The target was an ArnR1-like winged helix-turn-helix domain-containing protein from the TACK group of archaea, possibly a single domain of the full protein. Its binding site was mostly helical, a patch of nonpolar and aromatic side chains bordered by charged ones. The binder was an 84-residue minibinder. All structures and binding outcomes described here were computed, not measured.

Target sequence: MTQKRSRLEIYLDVLRAIRKGVNKPTRIMYKTNLSWKPLQEILESMTSQEIIKKIEVNKRKKYVITEKGLNVLRYFEEMMELINIEH

Starting binder sequence: MSKAERAIVRHAKTSGSGLSVATHLRKFRYAKATIEPLVALHPKLPHEYARFKKREAKKVKSKARQRAVAFIAESAVEEVLAEQ

Computed backbone of the complex, before any changes:
């Protein structure tokens, strides 16, 4: 039985997928194991905060990470090192 | 130095974690920088950050370090939310 992800972990998984170039909502769903409605809420929130950018071409929605989004992930990754520092 | 930073320094001197005061302040400042964009994304993410840090700290064998990480994370959440 797998442990349920926290809201923070889910948001970071979405942002990591987009950083890796997974830019279509259906592919993000698969990569992050999310259903449609929760994913749409996360994408809307990240878009409104300019952490990602939505691009619509011919009725297709694609997402790209912004510099702000890259900084969020960098700060989080640096924080993970904080826990493991022995000094 | 802010009120929160003074509390971090005071806690560092009594924590028994083996981490210097400078290290506590650096860890606190990183925690703040991580939380600030999370506050804007979802109202529960600051608290989820503190919970996540506590869970990750349990992987460290030192109880004093576990408590130090928890205090730093909770203090950073409190300061960022108070600034909103």
């Amino acid at each position: 039985m797998t442990q349920k992800r926290s809201r923070l972990e889910i948001y970071l998984d979405v942002l990591r997928a987009i950083r890796k170039g997974v830019n279509k909502p259906t592919r993000i769903m698969y990569k992050t194991n999310l259903s449609w409605k929760p994913l749409q809420e996360i994408l809307e929130s990240m878009t409104s905060q300019e952490i990602i950018k939505k691009i619509e071409v011919n009725k297709r929605k694609k997402y790209v990470i912004t510099e702000k989004g890259l900084n969020v992930l960098r700060y989080f990754e640096e924080m993970m090192e904080l826990i493991n520092i022995e000094h | 130095m802010s009120k929160a930073e003074r509390a971090i320094v005071r806690h560092a001197k009594t924590s028994g974690s083996g981490l210097s005061v400078a290290t506590h302040l650096r860890k606190f400042r990183y925690a703040k920088a991580t939380i600030e964009p999370l506050v804007a994304l979802h109202p529960k993410l600051p608290h989820e950050y503190a919970r996540f840090k506590k869970r990750e700290a349990k992987k460290v064998k030192s109880k004093a370090r576990q408590r130090a990480v928890a205090f730093i994370a909770e203090s950073a959440v409190e300061e960022v939310l108070a600034e909103q």

In the starting model, the binder's second helix lay against target Tyr75, Phe76 and Val72 and reached over to Tyr11 and Gln49. Its third helix covered target Leu8, Met79, Met80 and Ile83 and formed salt bridges with Arg7 and Glu9. Each mutant was built from the best design so far, called the reference, and compared with it.

## Mutant 1: position 40

For the mutant with leucine in place of Ala40, binding to the target probably deteriorated sharply. Ala40, in the binder's second helix, had rested against target Gln49. The mutant could not be placed on the target with confidence, so its contacts were unknown. A long, branched side chain may have been too bulky beside this polar residue. The starting design remained the reference.

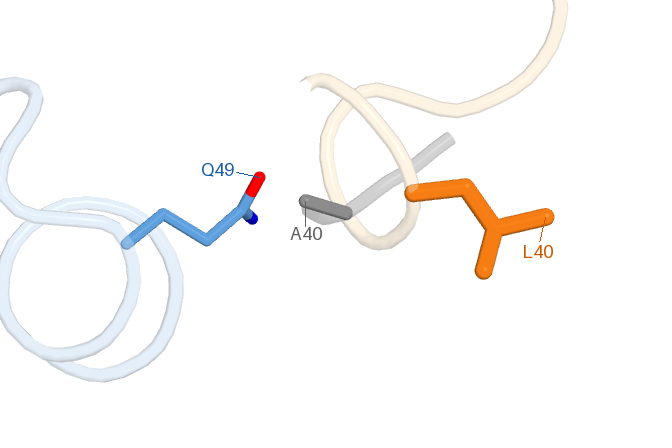
Leucine in place of Ala40 near target Gln49, with the old side chain gray, the new one orange and target residues blue. In every panel, a dashed line is a polar contact in that particular model; the description keeps to bonds found in a majority of the models.

## Mutant 2: position 57

Tryptophan in place of Ala57, set against the reference, gave much weaker predicted binding. Ala57, in the third helix, had made no lasting contact with the target, and the mutant had no reliable bound arrangement. The contacts did not explain the loss, though so large a ring might have crowded the binder's own structure. Alanine was retained.

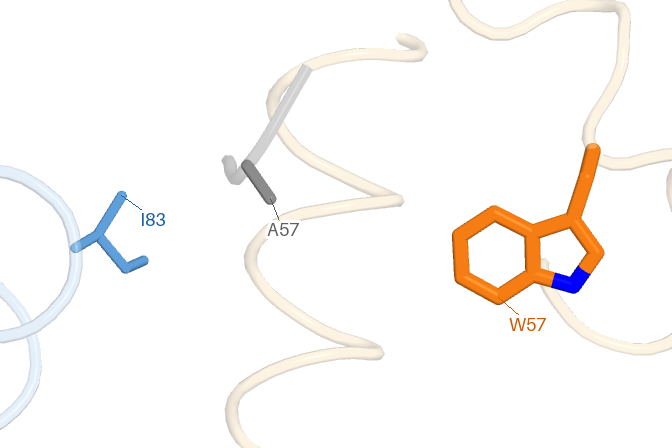
Tryptophan in place of Ala57, laid onto the earlier design's pose, with target Ile83.

## Mutant 3: positions 18 and 56

The likely effect of leucine in place of Gly18, together with lysine in place of Glu56, was that binding became far weaker. Gly18 sat in a loop without steady target contact, while Glu56, in the third helix, lay against target Ile83. No dependable complex emerged. Losing glycine restricts a loop's backbone, and lysine reverses the charge of glutamate, but neither substitution could be singled out. Both were dropped.

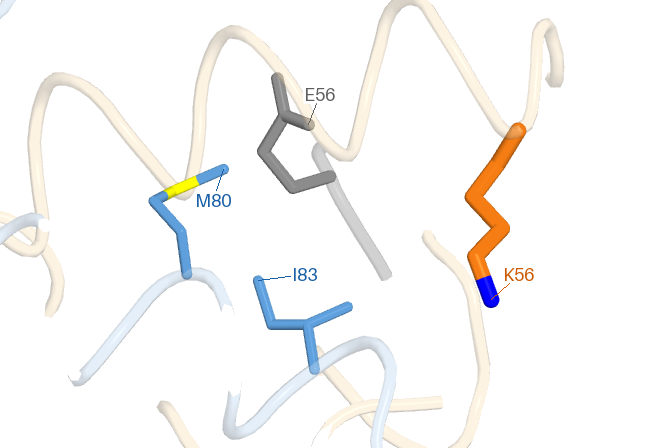
Lysine in place of Glu56, laid onto the earlier design's pose, with target Met80 and Ile83.

## Mutant 4: positions 40 and 57

With proline in place of Ala40 and valine in place of Ala57, binding probably improved. Pro40 leaned on target Gln49 just as alanine had, and Val57, like its predecessor, had no regular partner on the target. These contacts offered no explanation for the gain. Proline's compact ring restrains the backbone and valine adds modest nonpolar bulk, so either might have helped shape the binder. This mutant became the reference.

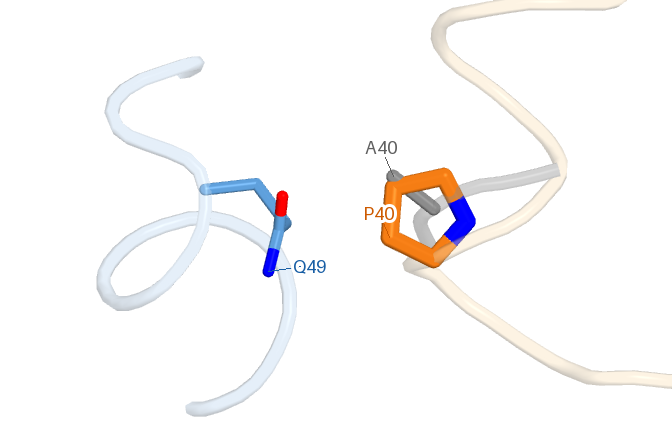
Proline in place of Ala40, with target Gln49.

## Mutant 5: position 57

Compared with the new reference, alanine in place of Val57 was predicted to bind much more weakly. Valine had not been a steady part of the interface, yet without it the binder's placement became uncertain. Because Pro40 was still present, this reversal showed that valine mattered in that background. With tryptophan also having fared badly, the position seemed to suit a medium-sized side chain, perhaps for packing within the binder. Val57 stayed.

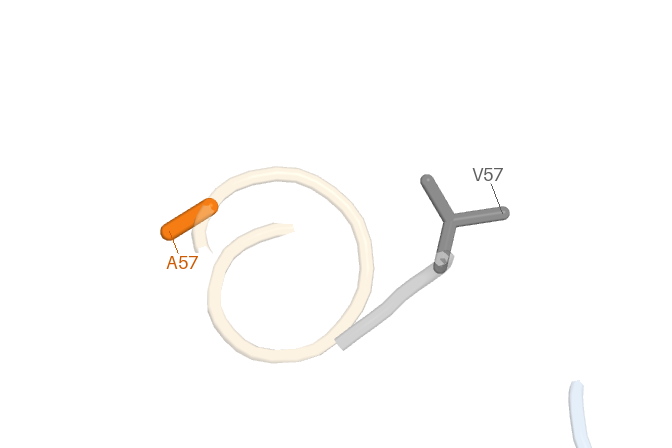
Alanine in place of Val57, laid onto the earlier design's pose, with no target residue close enough to draw.

## Mutant 6: positions 19 and 44

Methionine in place of Leu19, combined with arginine in place of Lys44, likely made binding far weaker. Leu19, in a loop, had no consistent target contact in the reference. Lys44, in the third helix, sat close to the like-charged target Arg7. Arginine would have preserved any repulsion there, but with two substitutions and no trustworthy model of the complex, the cause stayed open. Neither was kept.

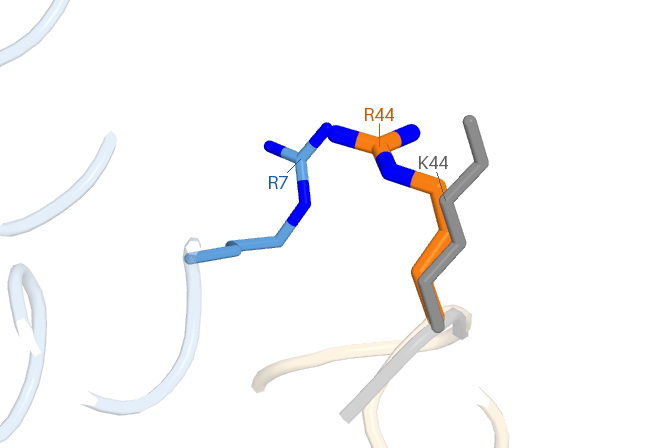
Arginine in place of Lys44, laid onto the earlier design's pose, with target Arg7.

## Mutant 7: positions 27 and 41

For the mutant with arginine in place of Lys27 and asparagine in place of Leu41, both in the second helix, binding probably fell steeply. Lys27 had only grazed target Leu82 and Ile83. Leu41 had nestled among target Tyr11, Ser45, Met46, Gln49 and Ile51, with its backbone hydrogen-bonded to Ser45. The mutant found no convincing position on the target. Polar asparagine in that largely nonpolar pocket was the more plausible cause, although it was not tested alone. The reference stood.

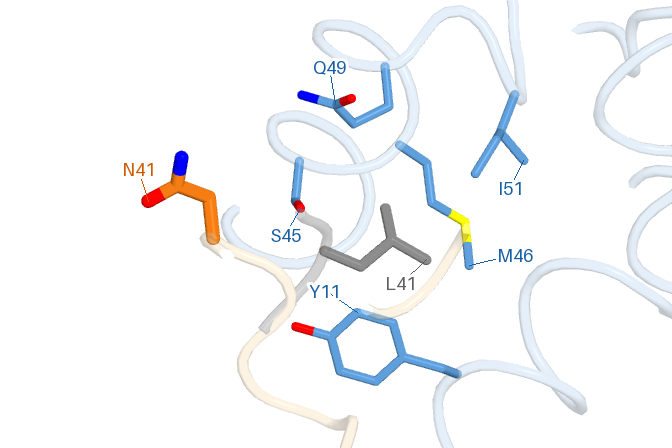
Asparagine in place of Leu41, laid onto the earlier design's pose, with target Tyr11, Ser45, Met46, Gln49 and Ile51.

## Mutant 8: position 41

Methionine in place of Leu41 came out far weaker than the reference in predicted binding. Leucine's snug fit around target Tyr11, Met46 and Ile51 gave way to a complex too uncertain to interpret. Methionine is also nonpolar, but it is unbranched and more flexible, which suggested that the pocket needed leucine's shape as well as its hydrophobicity. Leu41 was retained.

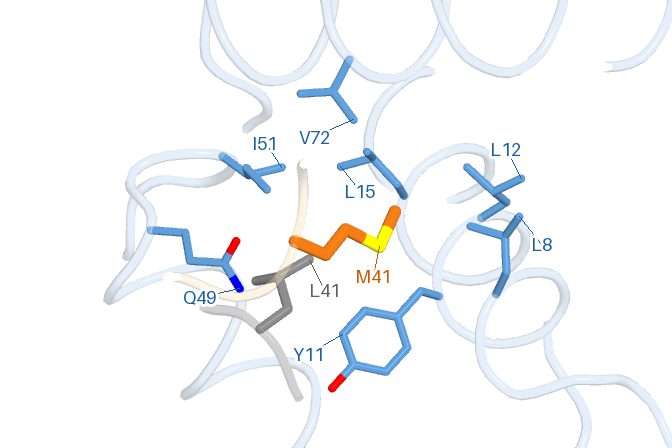
Methionine in place of Leu41, with target Leu8, Tyr11, Leu12, Leu15, Gln49, Ile51 and Val72.

## Mutant 9: position 26

The likely effect of phenylalanine in place of Arg26 was a large loss of binding. Arg26, in the second helix, had just brushed target Leu82, and the mutant yielded no reliable bound structure. So marginal a contact could hardly account for the result. A charged side chain may simply have suited this edge of the interface better than an aromatic ring. The substitution was discarded.

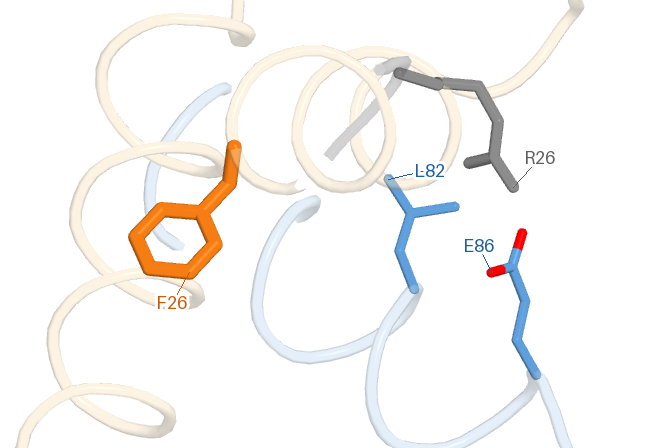
Phenylalanine in place of Arg26, laid onto the earlier design's pose, with target Leu82 and Glu86.

## Mutant 10: position 39

With leucine in place of Val39, binding probably strengthened. Neither side chain made steady contact with the target, so any benefit was presumably indirect. Leucine generally favors a helix more than valine does, and it may have steadied the stretch of the second helix that presented Pro40 and Leu41. This mutant became the reference, carrying Leu39, Pro40 and Val57.

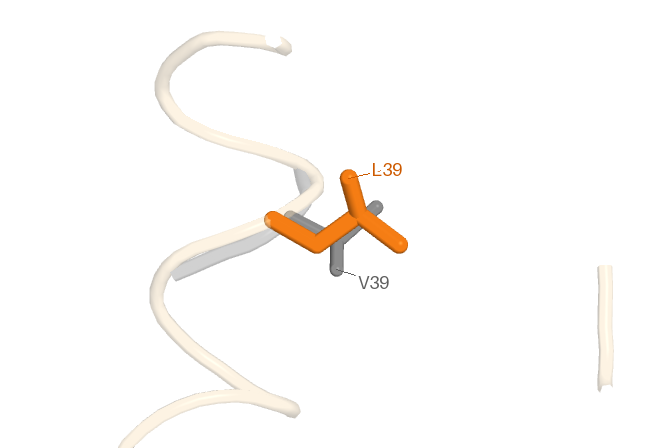
Leucine in place of Val39, with no target residue near enough to draw.

## Mutant 11: position 52

Against that reference, leucine in place of Phe52 gave much weaker predicted binding. From the third helix, Phe52 had bridged two target helices, touching Leu8 and Glu9 on one and Phe76 and Met80 on the other. The mutant's binding mode was unresolved. Leucine kept the nonpolar character but probably lacked the reach and flat face needed to cover both. Phe52 stayed.

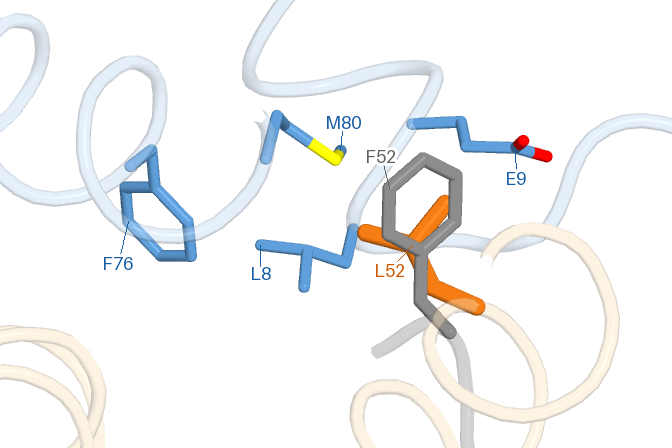
Leucine in place of Phe52, with target Leu8, Glu9, Phe76 and Met80.

## Mutant 12: position 48

Leucine in place of Glu48 likely weakened binding a great deal. Glu48, in the third helix, had packed against target Arg7, formed a salt bridge with it and hydrogen-bonded to the backbone of Arg7 and Leu8. No credible complex was obtained for the mutant. A carboxylate suits the exposed backbone amides at the start of a helix, and leucine could replace neither those bonds nor the charge pairing, which probably explained the loss. Glutamate was kept.

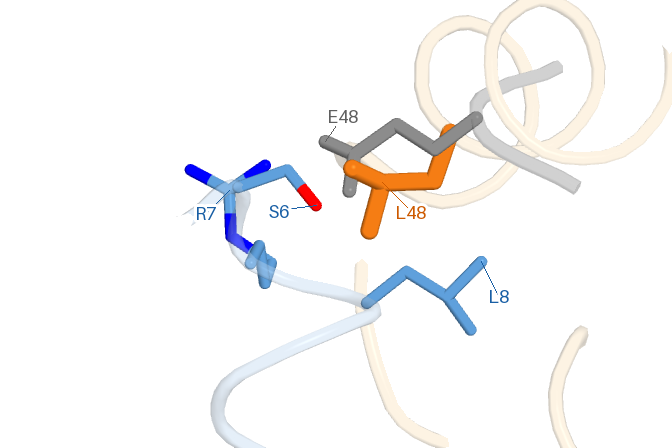
Leucine in place of Glu48, laid onto the earlier design's pose, with target Ser6, Arg7 and Leu8.

## Mutant 13: position 23

For the mutant with lysine in place of Thr23, binding probably worsened greatly. Thr23, in the second helix, had no persistent contact with the target, and the mutant did not settle into a clear position. The contacts gave no reason for this outcome. The reference was unchanged.

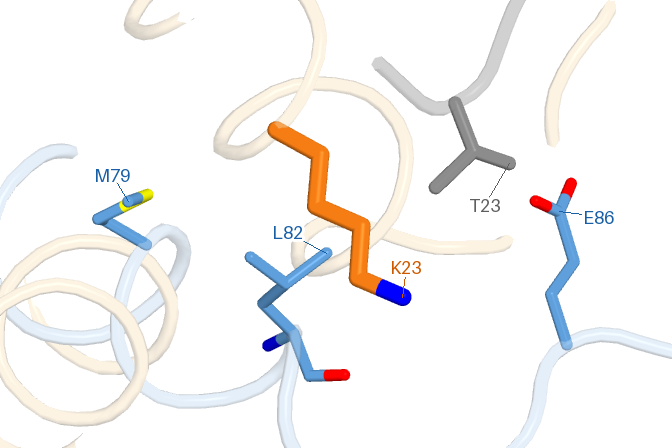
Lysine in place of Thr23, laid onto the earlier design's pose, with target Met79, Leu82 and Glu86.

## Mutant 14: position 53

Phenylalanine in place of Lys53 bound more strongly than the reference in the prediction. Lys53, in the third helix, had lain across target Phe76, Met79 and Met80 and hydrogen-bonded to the backbone of Phe76. Phe53 gave up that bond, kept the packing and also reached Ile83. An aromatic ring probably matched this hydrophobic patch better than a charged side chain did.

Elsewhere, binder Lys27 gained packing against target Glu78 and salt bridges with Glu78 and Glu81. Binder Tyr30 lost its hydrogen bond to Glu78, and binder Glu56 lost contact with Met80. This mutant became the reference.

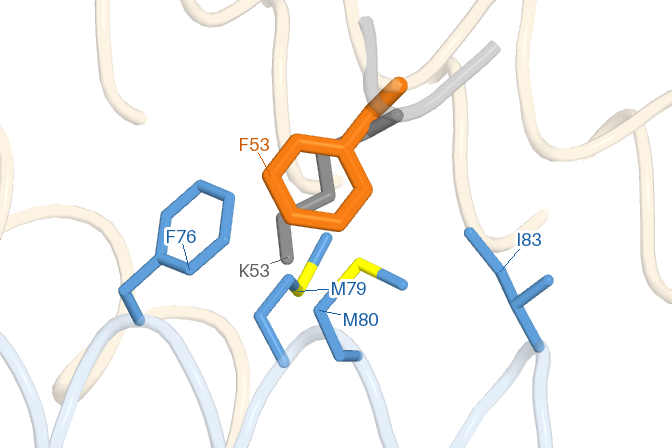
Phenylalanine in place of Lys53, with target Phe76, Met79, Met80 and Ile83.

## Mutant 15: position 45

The likely effect of arginine in place of Leu45 was that binding became weaker. Leu45, in the third helix, had packed against target Arg7, Leu8 and Tyr11, whereas Arg45 held no steady contact. Its charge was presumably unwelcome on a nonpolar surface beside another arginine. Binder Lys27, Tyr30 and Ala31 picked up contact with target Met79, but Lys27 lost its hold on Glu78 and Glu81. Leucine was retained.

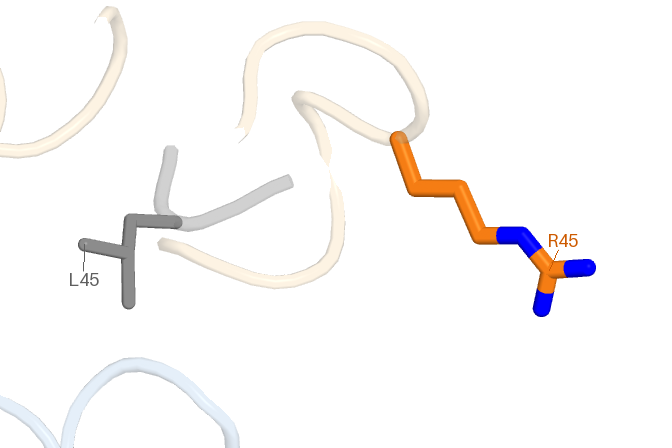
Arginine in place of Leu45, with the old binder laid onto the new pose and no target residue close enough to draw.

## Mutant 16: position 45

With isoleucine in place of Leu45, binding probably stayed about the same. Ile45 still touched target Leu8 and Tyr11, though no longer Arg7. Binder Phe52 lost contact with target Leu8 while binder Tyr49 gained it, and binder Lys27 and Leu38 met target Met79 and Val72, respectively. Either branched aliphatic side chain seemed adequate here. With no clear gain, the reference kept Leu45.

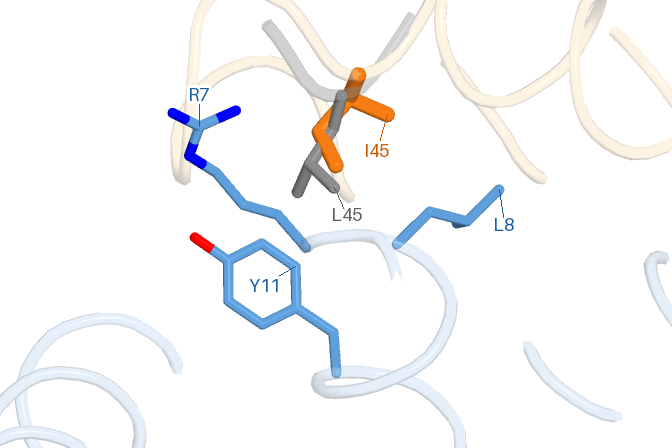
Isoleucine in place of Leu45, with target Arg7, Leu8 and Tyr11.

## The final design

The best design overall was mutant 14, which differed from the start by Leu39, Pro40, Phe53 and Val57. Its predicted binding was far stronger than that of the starting design, and its interface was modelled with confidence.

Final binder sequence: MSKAERAIVRHAKTSGSGLSVATHLRKFRYAKATIEPLLPLHPKLPHEYARFFKREVKKVKSKARQRAVAFIAESAVEEVLAEQ

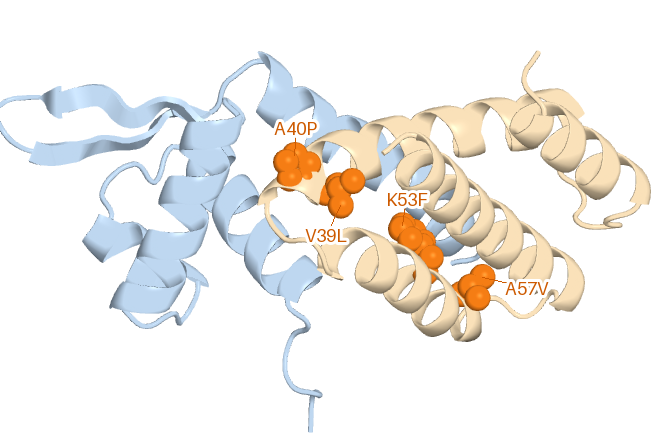
The whole final complex, with the target pale blue, the binder pale orange and the side chains that differ from the start as orange spheres.

## What the target wanted

The predictions favored a hydrophobic core with matched charges at its rim. In the binder, that meant leucine at 41 for the pocket around target Tyr11, Met46 and Ile51, and leucine or isoleucine at 45 against Leu8 and Tyr11. It also meant phenylalanine at both 52 and 53, together covering target Leu8, Phe76, Met79, Met80 and Ile83. Glutamate at 48 was favored for target Arg7 and the neighboring backbone. Binder Arg55 paired with target Glu9 and binder Lys27 with Glu78 and Glu81, although neither was varied alone.

Away from the contacts, the predictions favored leucine at 39 and valine at 57, the latter alongside proline at 40. They disfavored charge at 45, methionine and probably polar residues at 41, leucine at 40, 48 or 52, and tryptophan at 57. Lysine at 23 and phenylalanine at 26 were also costly, so a position with little or no target contact was not necessarily free to change.